# Nanobody mutations against a MarR family regulator

The surface this nanobody covers is mostly helical, with small polar side chains and exposed leucine at its center and charged residues around its edge. It belongs to a MarR family transcriptional regulator from Natrialbaceae, and the sequence may represent just one domain.

Target sequence: MGTALVTMSSQKQRSEPRIEPIPDELDSAQAKLVYLCLEATGGATADDLGDLLAMKQLSILSLLNTLSSEDLIERRGEEYVVAN

Starting nanobody: QVQLVESGGGLVQAGGSLRLSCAASGFTISSDNMYWYRQAPGKEREWVATINPDGSESEYADSVKGRFTISRDNAKNTVYLQMNSLKPEDTAVYYCFVQTRPEYWGQGTQVTVSA

Folding the sequences together gives this model.
Amino acid sequence: MGTALVTMSSQKQRSEPRIEPIPDELDSAQAKLVYLCLEATGGATADDLGDLLAMKQLSILSLLNTLSSEDLIERRGEEYVVAN
Amino acid sequence: QVQLVESGGGLVQAGGSLRLSCAASGFTISSDNMYWYRQAPGKEREWVATINPDGSESEYADSVKGRFTISRDNAKNTVYLQMNSLKPEDTAVYYCFVQTRPEYWGQGTQVTVSA
Repeated sequence: MGTALVTMSSQKQRSEPRIEPIPDELDSAQAKLVYLCLEATGGATADDLGDLLAMKQLSILSLLNTLSSEDLIERRGEEYVVAN
Repeated sequence: QVQLVESGGGLVQAGGSLRLSCAASGFTISSDNMYWYRQAPGKEREWVATINPDGSESEYADSVKGRFTISRDNAKNTVYLQMNSLKPEDTAVYYCFVQTRPEYWGQGTQVTVSA
């Protein structure tokens, strides 16, 4: 425990990425929320999304299927990421 | 040869009710989440409702909560969507879906809600 104390203080920089505008084709607030969360995190598992958004797994999976069918996201292993 | 066949669609007046069925063949649905999606003219497909394998848990899109109920009868290999208090905004083709490998979509059933 405590192999090394991390003493690096991160400088707050204004260059932190901003969330891009939500794609126009998303009408559902729930779908927008999942998409926004994936954009902000850079990628997440369904479990992570459920925890982060306080949403049930059935809802998360269902919304991920919607986003994937629109080619707005893609699956990489167990993670989902926003598609280019 | 997996197949999902929706039925029960039609024309109904606002405030009315319809019950959709999705009959599965070529596999047994008892181990799978079952999903309903819909697609309105000029819009993208959207999620409606989902039910887990034993039917103990179901989730709904906010737009249909309190009006729609998903259920399943594993003995009949069938999933249902009871749609009450229908609105013109519910007009769409309704699709049954299962996420297996490969995933399968039904052919869809048209629901039209007139004002």

Numbering runs sequentially along each chain, without an antibody scheme. All structures and binding effects here are computed, and only experiments could confirm them.

At the start, the binder's T50, N52, E57 and E59 gather around target L58. Binder Y35, Y37, W47 and T50 meet target S62, while binder Y37, F97 and Q99 reach target N65. Each round mutates the reference, the best design so far, which is initially the starting nanobody.

## Round 1: E57F

In the E57F variant, predicted recognition of the target is far poorer than in the reference. The CDR2 glutamate rests against target L58. Phenylalanine might seem a natural partner for leucine, but the variant has no reliable pose, so the cause is unclear.

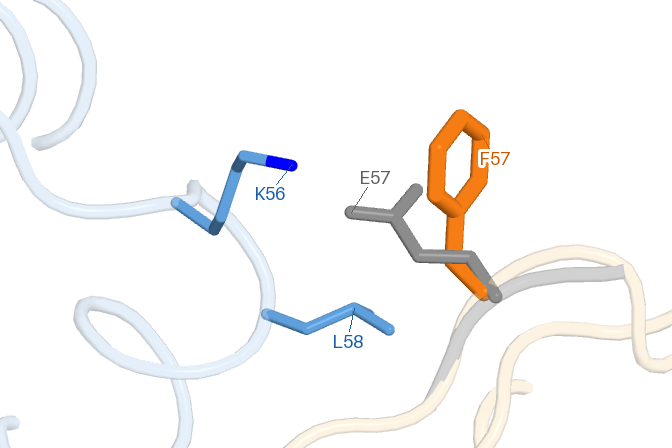
E57F laid onto the reference pose near target K56 and L58, with the old side chain gray, the new one orange and target residues blue. The close-ups each come from a single predicted structure, whose polar contacts are dashed; a bond that most other predictions lack is treated as absent in the text.

## Round 2: Y35L

Against the target, Y35L is predicted to perform much worse than the reference. Like the tyrosine, leucine at this CDR1 position touches target S62. Binder W47 loses its hydrogen bond to that serine, while binder Y37 gains one to the backbone of target T66. The aromatic ring may help seat its neighbors.

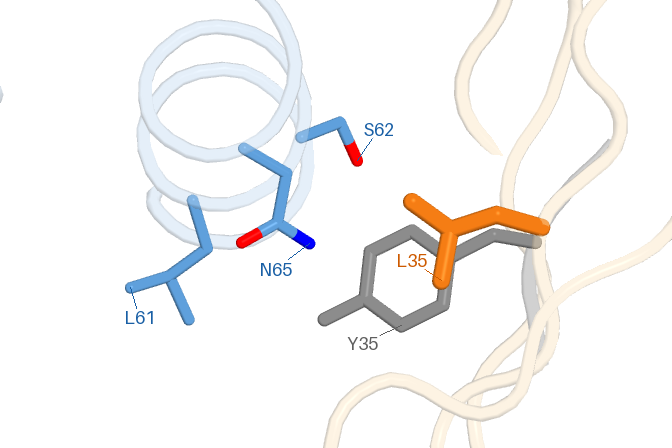
Y35L with target L61, S62 and N65.

## Round 3: Q99W

The computed effect of Q99W on binding is strongly detrimental. This CDR3 glutamine hydrogen-bonds to target N65, and with tryptophan no dependable pose emerges. Replacing a flexible amide with a bulky ring plausibly costs both that bond and the local fit.

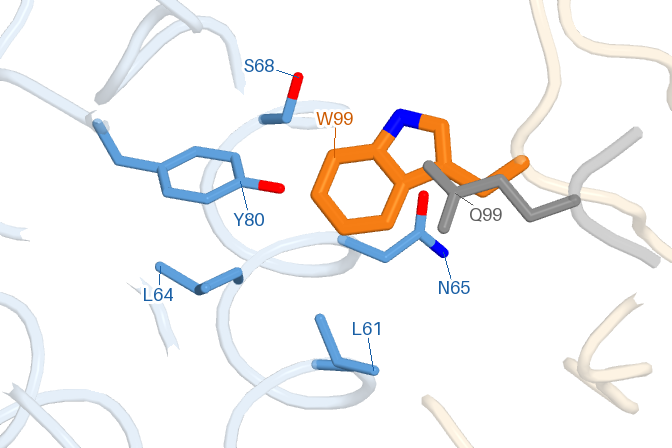
Q99W with target L61, L64, N65, S68 and Y80.

## Round 4: T50S

The call for T50S is that predicted binding is down. Serine preserves this CDR2 position's contact with target L58 and hydrogen bond to target S62. Binder N33 moves against L58, but binder D62 loses its hold on target Q30. Threonine's methyl group may help set how the binder sits.

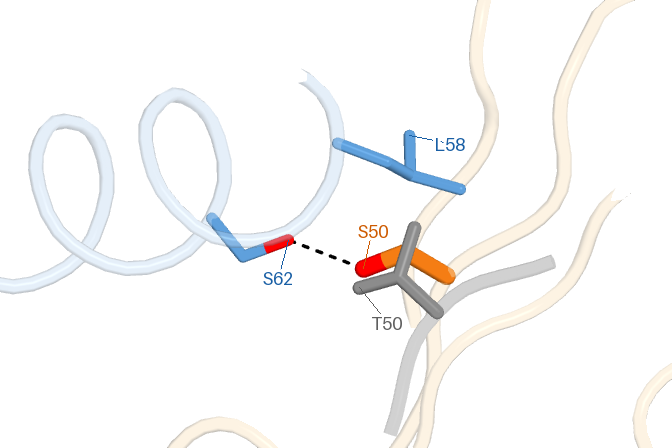
T50S with target L58 and S62.

## Round 5: T50Q

Against the reference, T50Q likely loses on binding by a wide margin. The variant cannot be placed with confidence. Glutamine can form hydrogen bonds, but is probably too long for the space threonine occupies beside target L58 and S62.

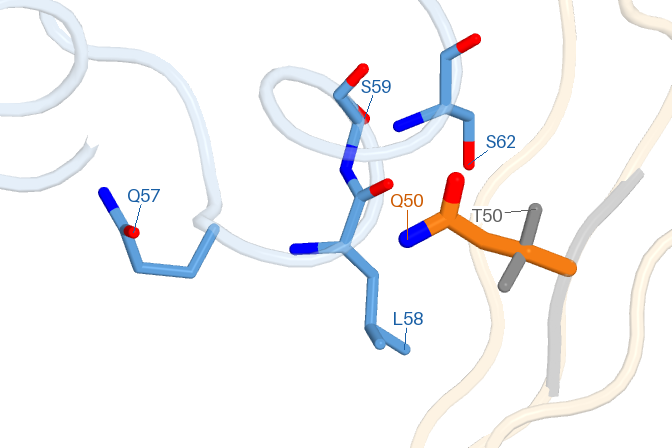
T50Q laid onto the reference pose near target Q57, L58, S59 and S62.

## Round 6: N52V

With N52V, recognition of the target is expected to deteriorate sharply. The CDR2 asparagine lies against target L58, and the valine variant yields no trustworthy pose. Asparagine often supports loop turns, a role that a branched hydrocarbon may be unable to fill.

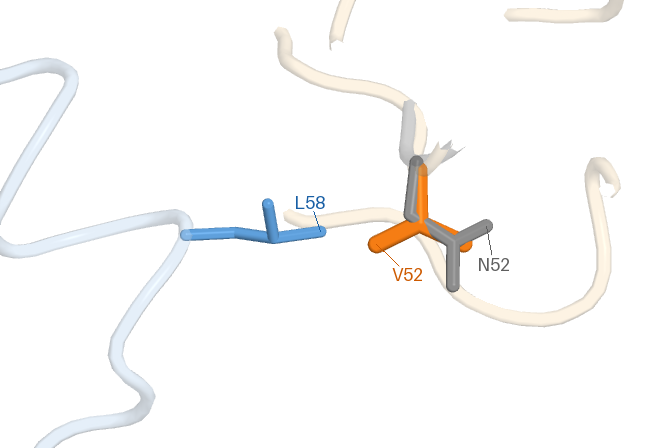
N52V laid onto the reference pose near target L58.

## Round 7: N33W

In the N33W variant, modelled recognition falls far below that of the reference. This CDR1 asparagine only grazes target L58 and L61. Tryptophan could in principle reach further toward them, but its pose is uncertain, and there may be no room for the ring.

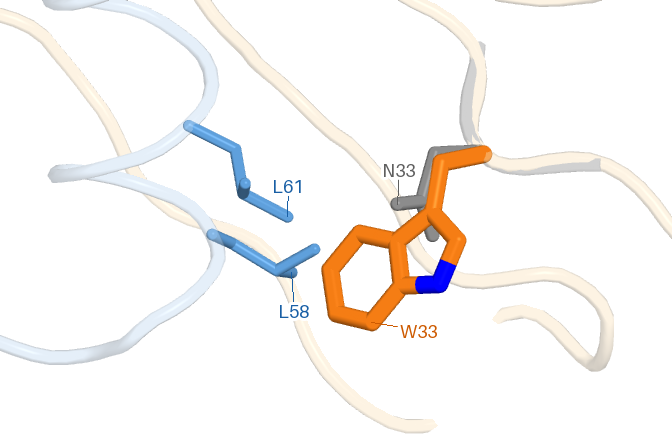
N33W laid onto the reference pose near target L58 and L61.

## Round 8: N52Y

N52Y is predicted to perform far worse against the target than the reference. No convincing pose shows what replaces the asparagine's contact with target L58. Since valine and tyrosine both fare badly, the small amide itself may matter.

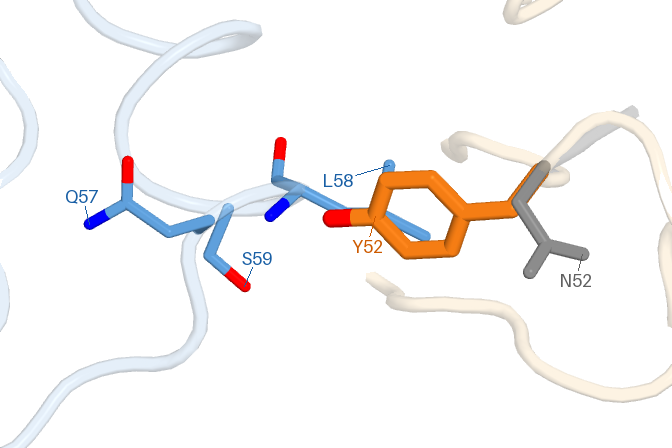
N52Y laid onto the reference pose near target Q57, L58 and S59.

## Round 9: E59L

The predicted effect of E59L on binding is severely detrimental. This CDR2 glutamate lies along target K56, L58 and S59 and hydrogen-bonds to the serine. The variant's placement is unreliable, but leucine can neither make that bond nor complement the lysine's charge.

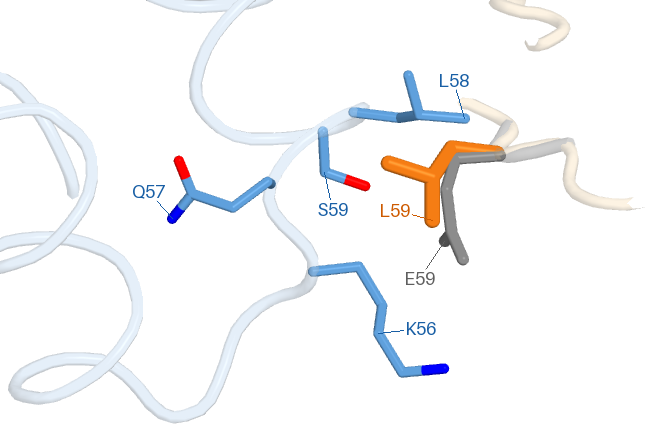
E59L laid onto the reference pose near target K56, Q57, L58 and S59.

## Round 10: E57L

For E57L, computed binding is sharply down. As with phenylalanine, no credible pose shows a replacement for the glutamate's contact with target L58. Both mutations remove a negative charge, which may be useful near target K56, though the contacts do not establish this.

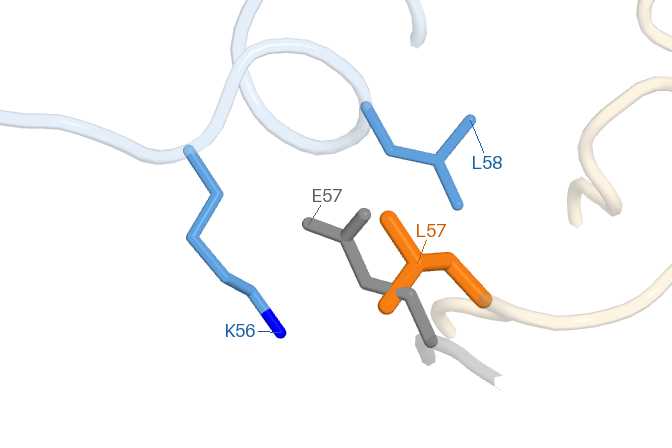
E57L with target K56 and L58.

## Round 11: N33S

Against the reference, N33S likely loses heavily on binding. Serine still brushes target L58 but no longer reaches L61, and binder E44 comes near the like charge of target E25. These small changes hardly explain so large a drop. With both larger and smaller replacements disfavored, asparagine may have a structural role.

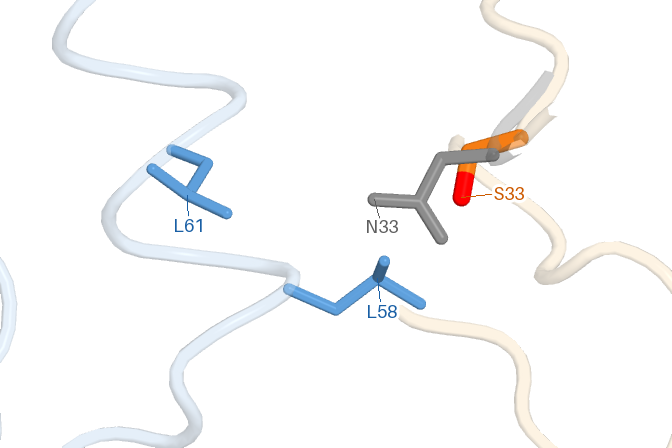
N33S with target L58 and L61.

## Round 12: T50I

Should T50I be made, recognition is predicted to deteriorate greatly. Isoleucine contacts target L58 and L61 but cannot hydrogen-bond to S62, and the pose shifts. Binder Y35 and Y37 lose contacts with target S62, and Y37 also with T66. Binder W47 reaches target N65 and S69, while binder E44 nears the like charge of target D71. Position 50 seems to need both threonine's hydroxyl and its shape.

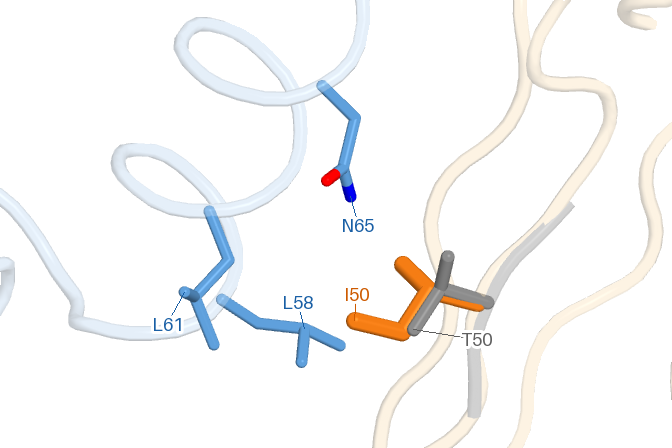
T50I with target L58, L61 and N65, the old binder laid onto the new pose.

## Round 13: E59D

In the E59D variant, predicted recognition is poorer than in the reference. Aspartate keeps the contact with target K56 and the hydrogen bond to target S59, but no longer fits snugly against L58 and S59. The charge appears suitable, but the reach too short.

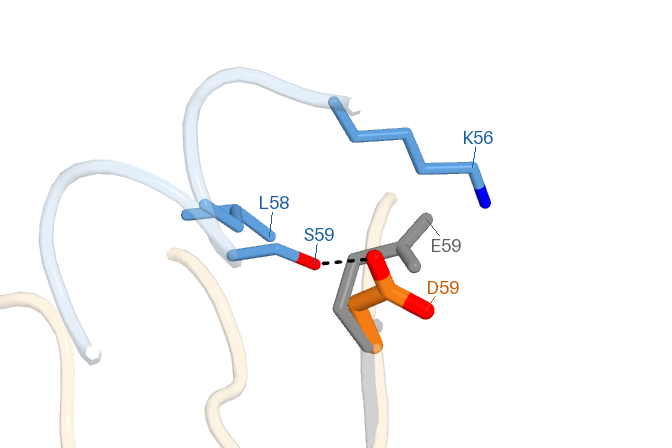
E59D with target K56, L58 and S59.

## Round 14: E59I

Against the target, E59I is expected to perform much worse than the reference. Isoleucine touches target L58 and S59 but gives up K56 and the serine hydrogen bond. Elsewhere, binder Y37 loses its bond to the backbone of target S62, and new bonds from binder Y35 to target N65 and binder R101 to the backbone of target G77 do not compensate. Together, the variants at 59 suggest that charge matters most and length next.

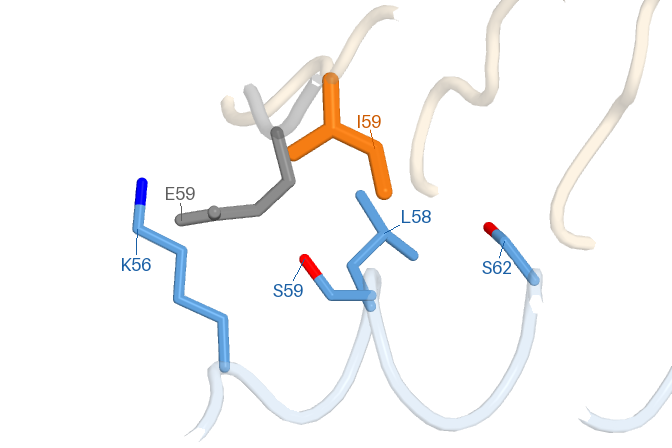
E59I with target K56, L58, S59 and S62.

## Round 15: F97Q

The computed effect of F97Q on binding is favorable. The CDR3 phenylalanine merely rests against target N65, whereas glutamine hydrogen-bonds to it, a likely better match for an exposed amide. Binder Y35 now contacts N65 too, and binder Y37 trades its bond to the backbone of target S62 for bonds to the side chain and backbone of T66. Binder E44 leaves target E25 and E70, possibly easing repulsion. F97Q is carried forward as the reference.

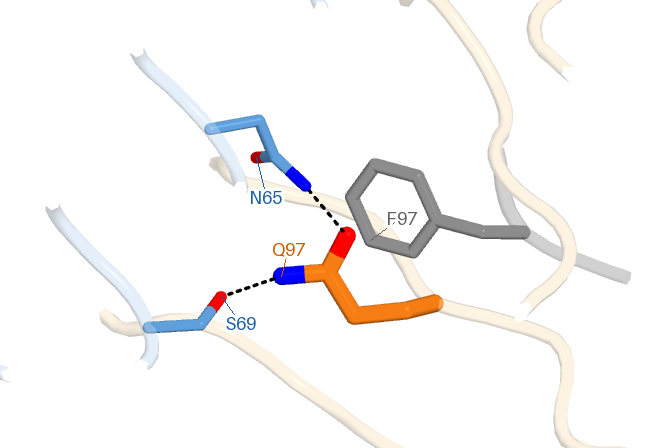
F97Q with target N65 and S69.

## Round 16: Y35F

The call for Y35F is that predicted binding is down from the new reference. Phenylalanine retains the tyrosine's contact with target N65 and adds one with S62. No hydrogen bond is visibly lost, so the contacts leave the drop unexplained, though the hydroxyl may suit these polar surroundings.

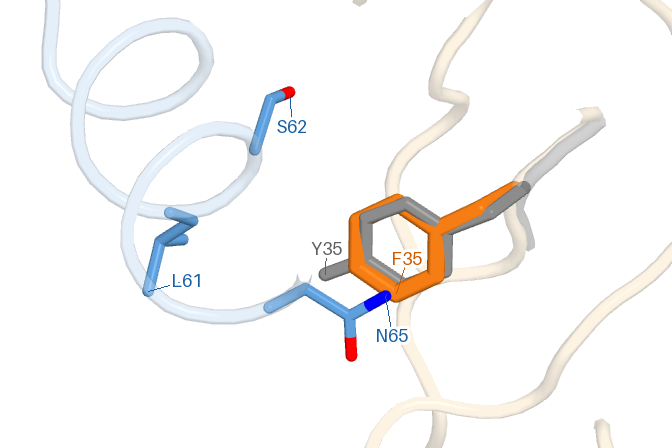
Y35F with target L61, S62 and N65.

## Round 17: Y35W

Against the reference, Y35W likely loses badly on binding. Tryptophan keeps the contact with target N65 and both touches and hydrogen-bonds to S62, while binder E44 returns to target E25. The added contacts bring no predicted benefit, perhaps because the larger ring strains the fit.

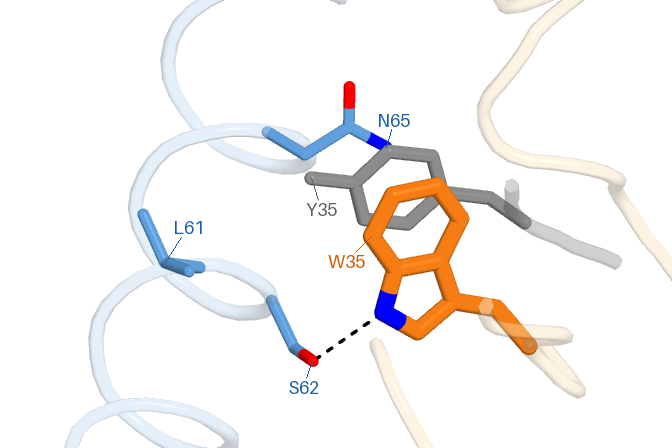
Y35W with target L61, S62 and N65.

## Round 18: E103I

With E103I, recognition of the target is expected to improve. The CDR3 glutamate touches target S69, while isoleucine covers both S68 and S69, and binder W105 also settles against S69. A branched hydrocarbon may fit these small residues better, and removing a negative charge near target E70 could help. E103I joins F97Q in the reference.

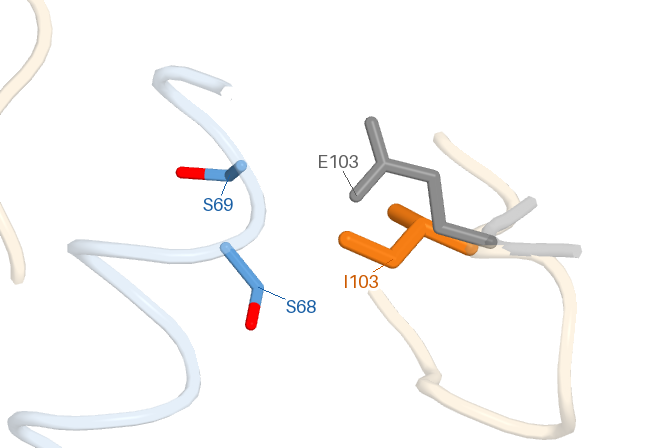
E103I with target S68 and S69.

## Round 19: Y35L

In the Y35L variant, now built on F97Q/E103I, predicted recognition is far poorer than in the reference. Leucine touches target S62 instead of N65, and the pose shifts. Binder Y37 loses its bond to the backbone of target T66, binder N52 leaves target L58, and binder E59 loses the salt bridge it makes with target K56 in the reference. New contacts from binder W47 and E44 do not make up for this, suggesting again that tyrosine helps position the interface.

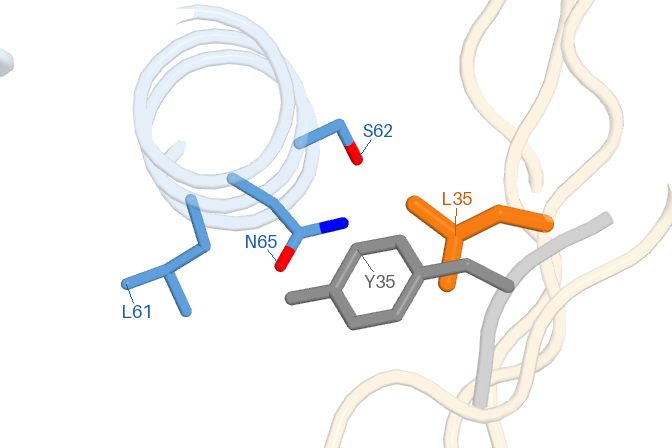
Y35L with target L61, S62 and N65.

## What this target wants from a binder

The best design is F97Q/E103I, which has a confidently modelled interface and is predicted to bind better than the start.

Final nanobody: QVQLVESGGGLVQAGGSLRLSCAASGFTISSDNMYWYRQAPGKEREWVATINPDGSESEYADSVKGRFTISRDNAKNTVYLQMNSLKPEDTAVYYCQVQTRPIYWGQGTQVTVSA

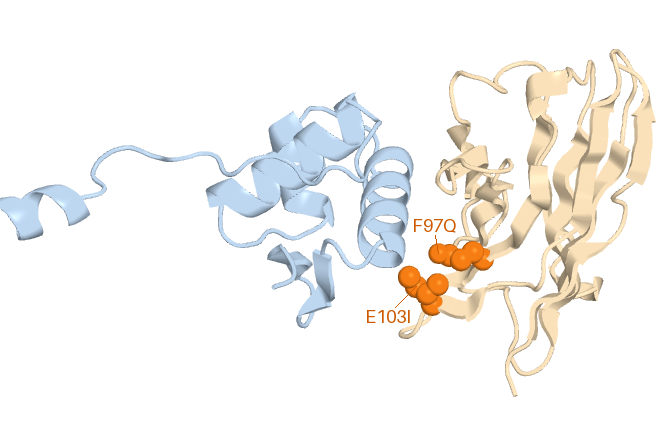
The final complex, with the target pale blue, the binder pale orange and the side chains that differ from the start shown as orange spheres.

The predictions favor polar partners along the central helix. Binder Q97 and Y37 hydrogen-bond to target N65, Y37 also bonds to target T66, and binder W47 covers target S62. At binder position 35, tyrosine is preferred over leucine, phenylalanine and tryptophan.

Around target L58, the predictions favor the compact hydroxyl-bearing T50, which bonds to target S62, and the amide of N52. Binder E59 supplies the charge and length to reach both target K56 and S59. The binder's N33, E57 and Q99 are also best retained, although the final contacts do not show why.

Added hydrophobicity is favored only at binder position 103, where isoleucine joins W105 over the patch formed by target S68 and S69. Nearby, binder R101 bonds to the backbone of target G77 but sits close to the like charge of R75, a pairing left untested. The predictions argue against hydrophobic replacements around target L58, bulky rings at binder positions 33 and 99, and shorter side chains at 33, 50 and 59.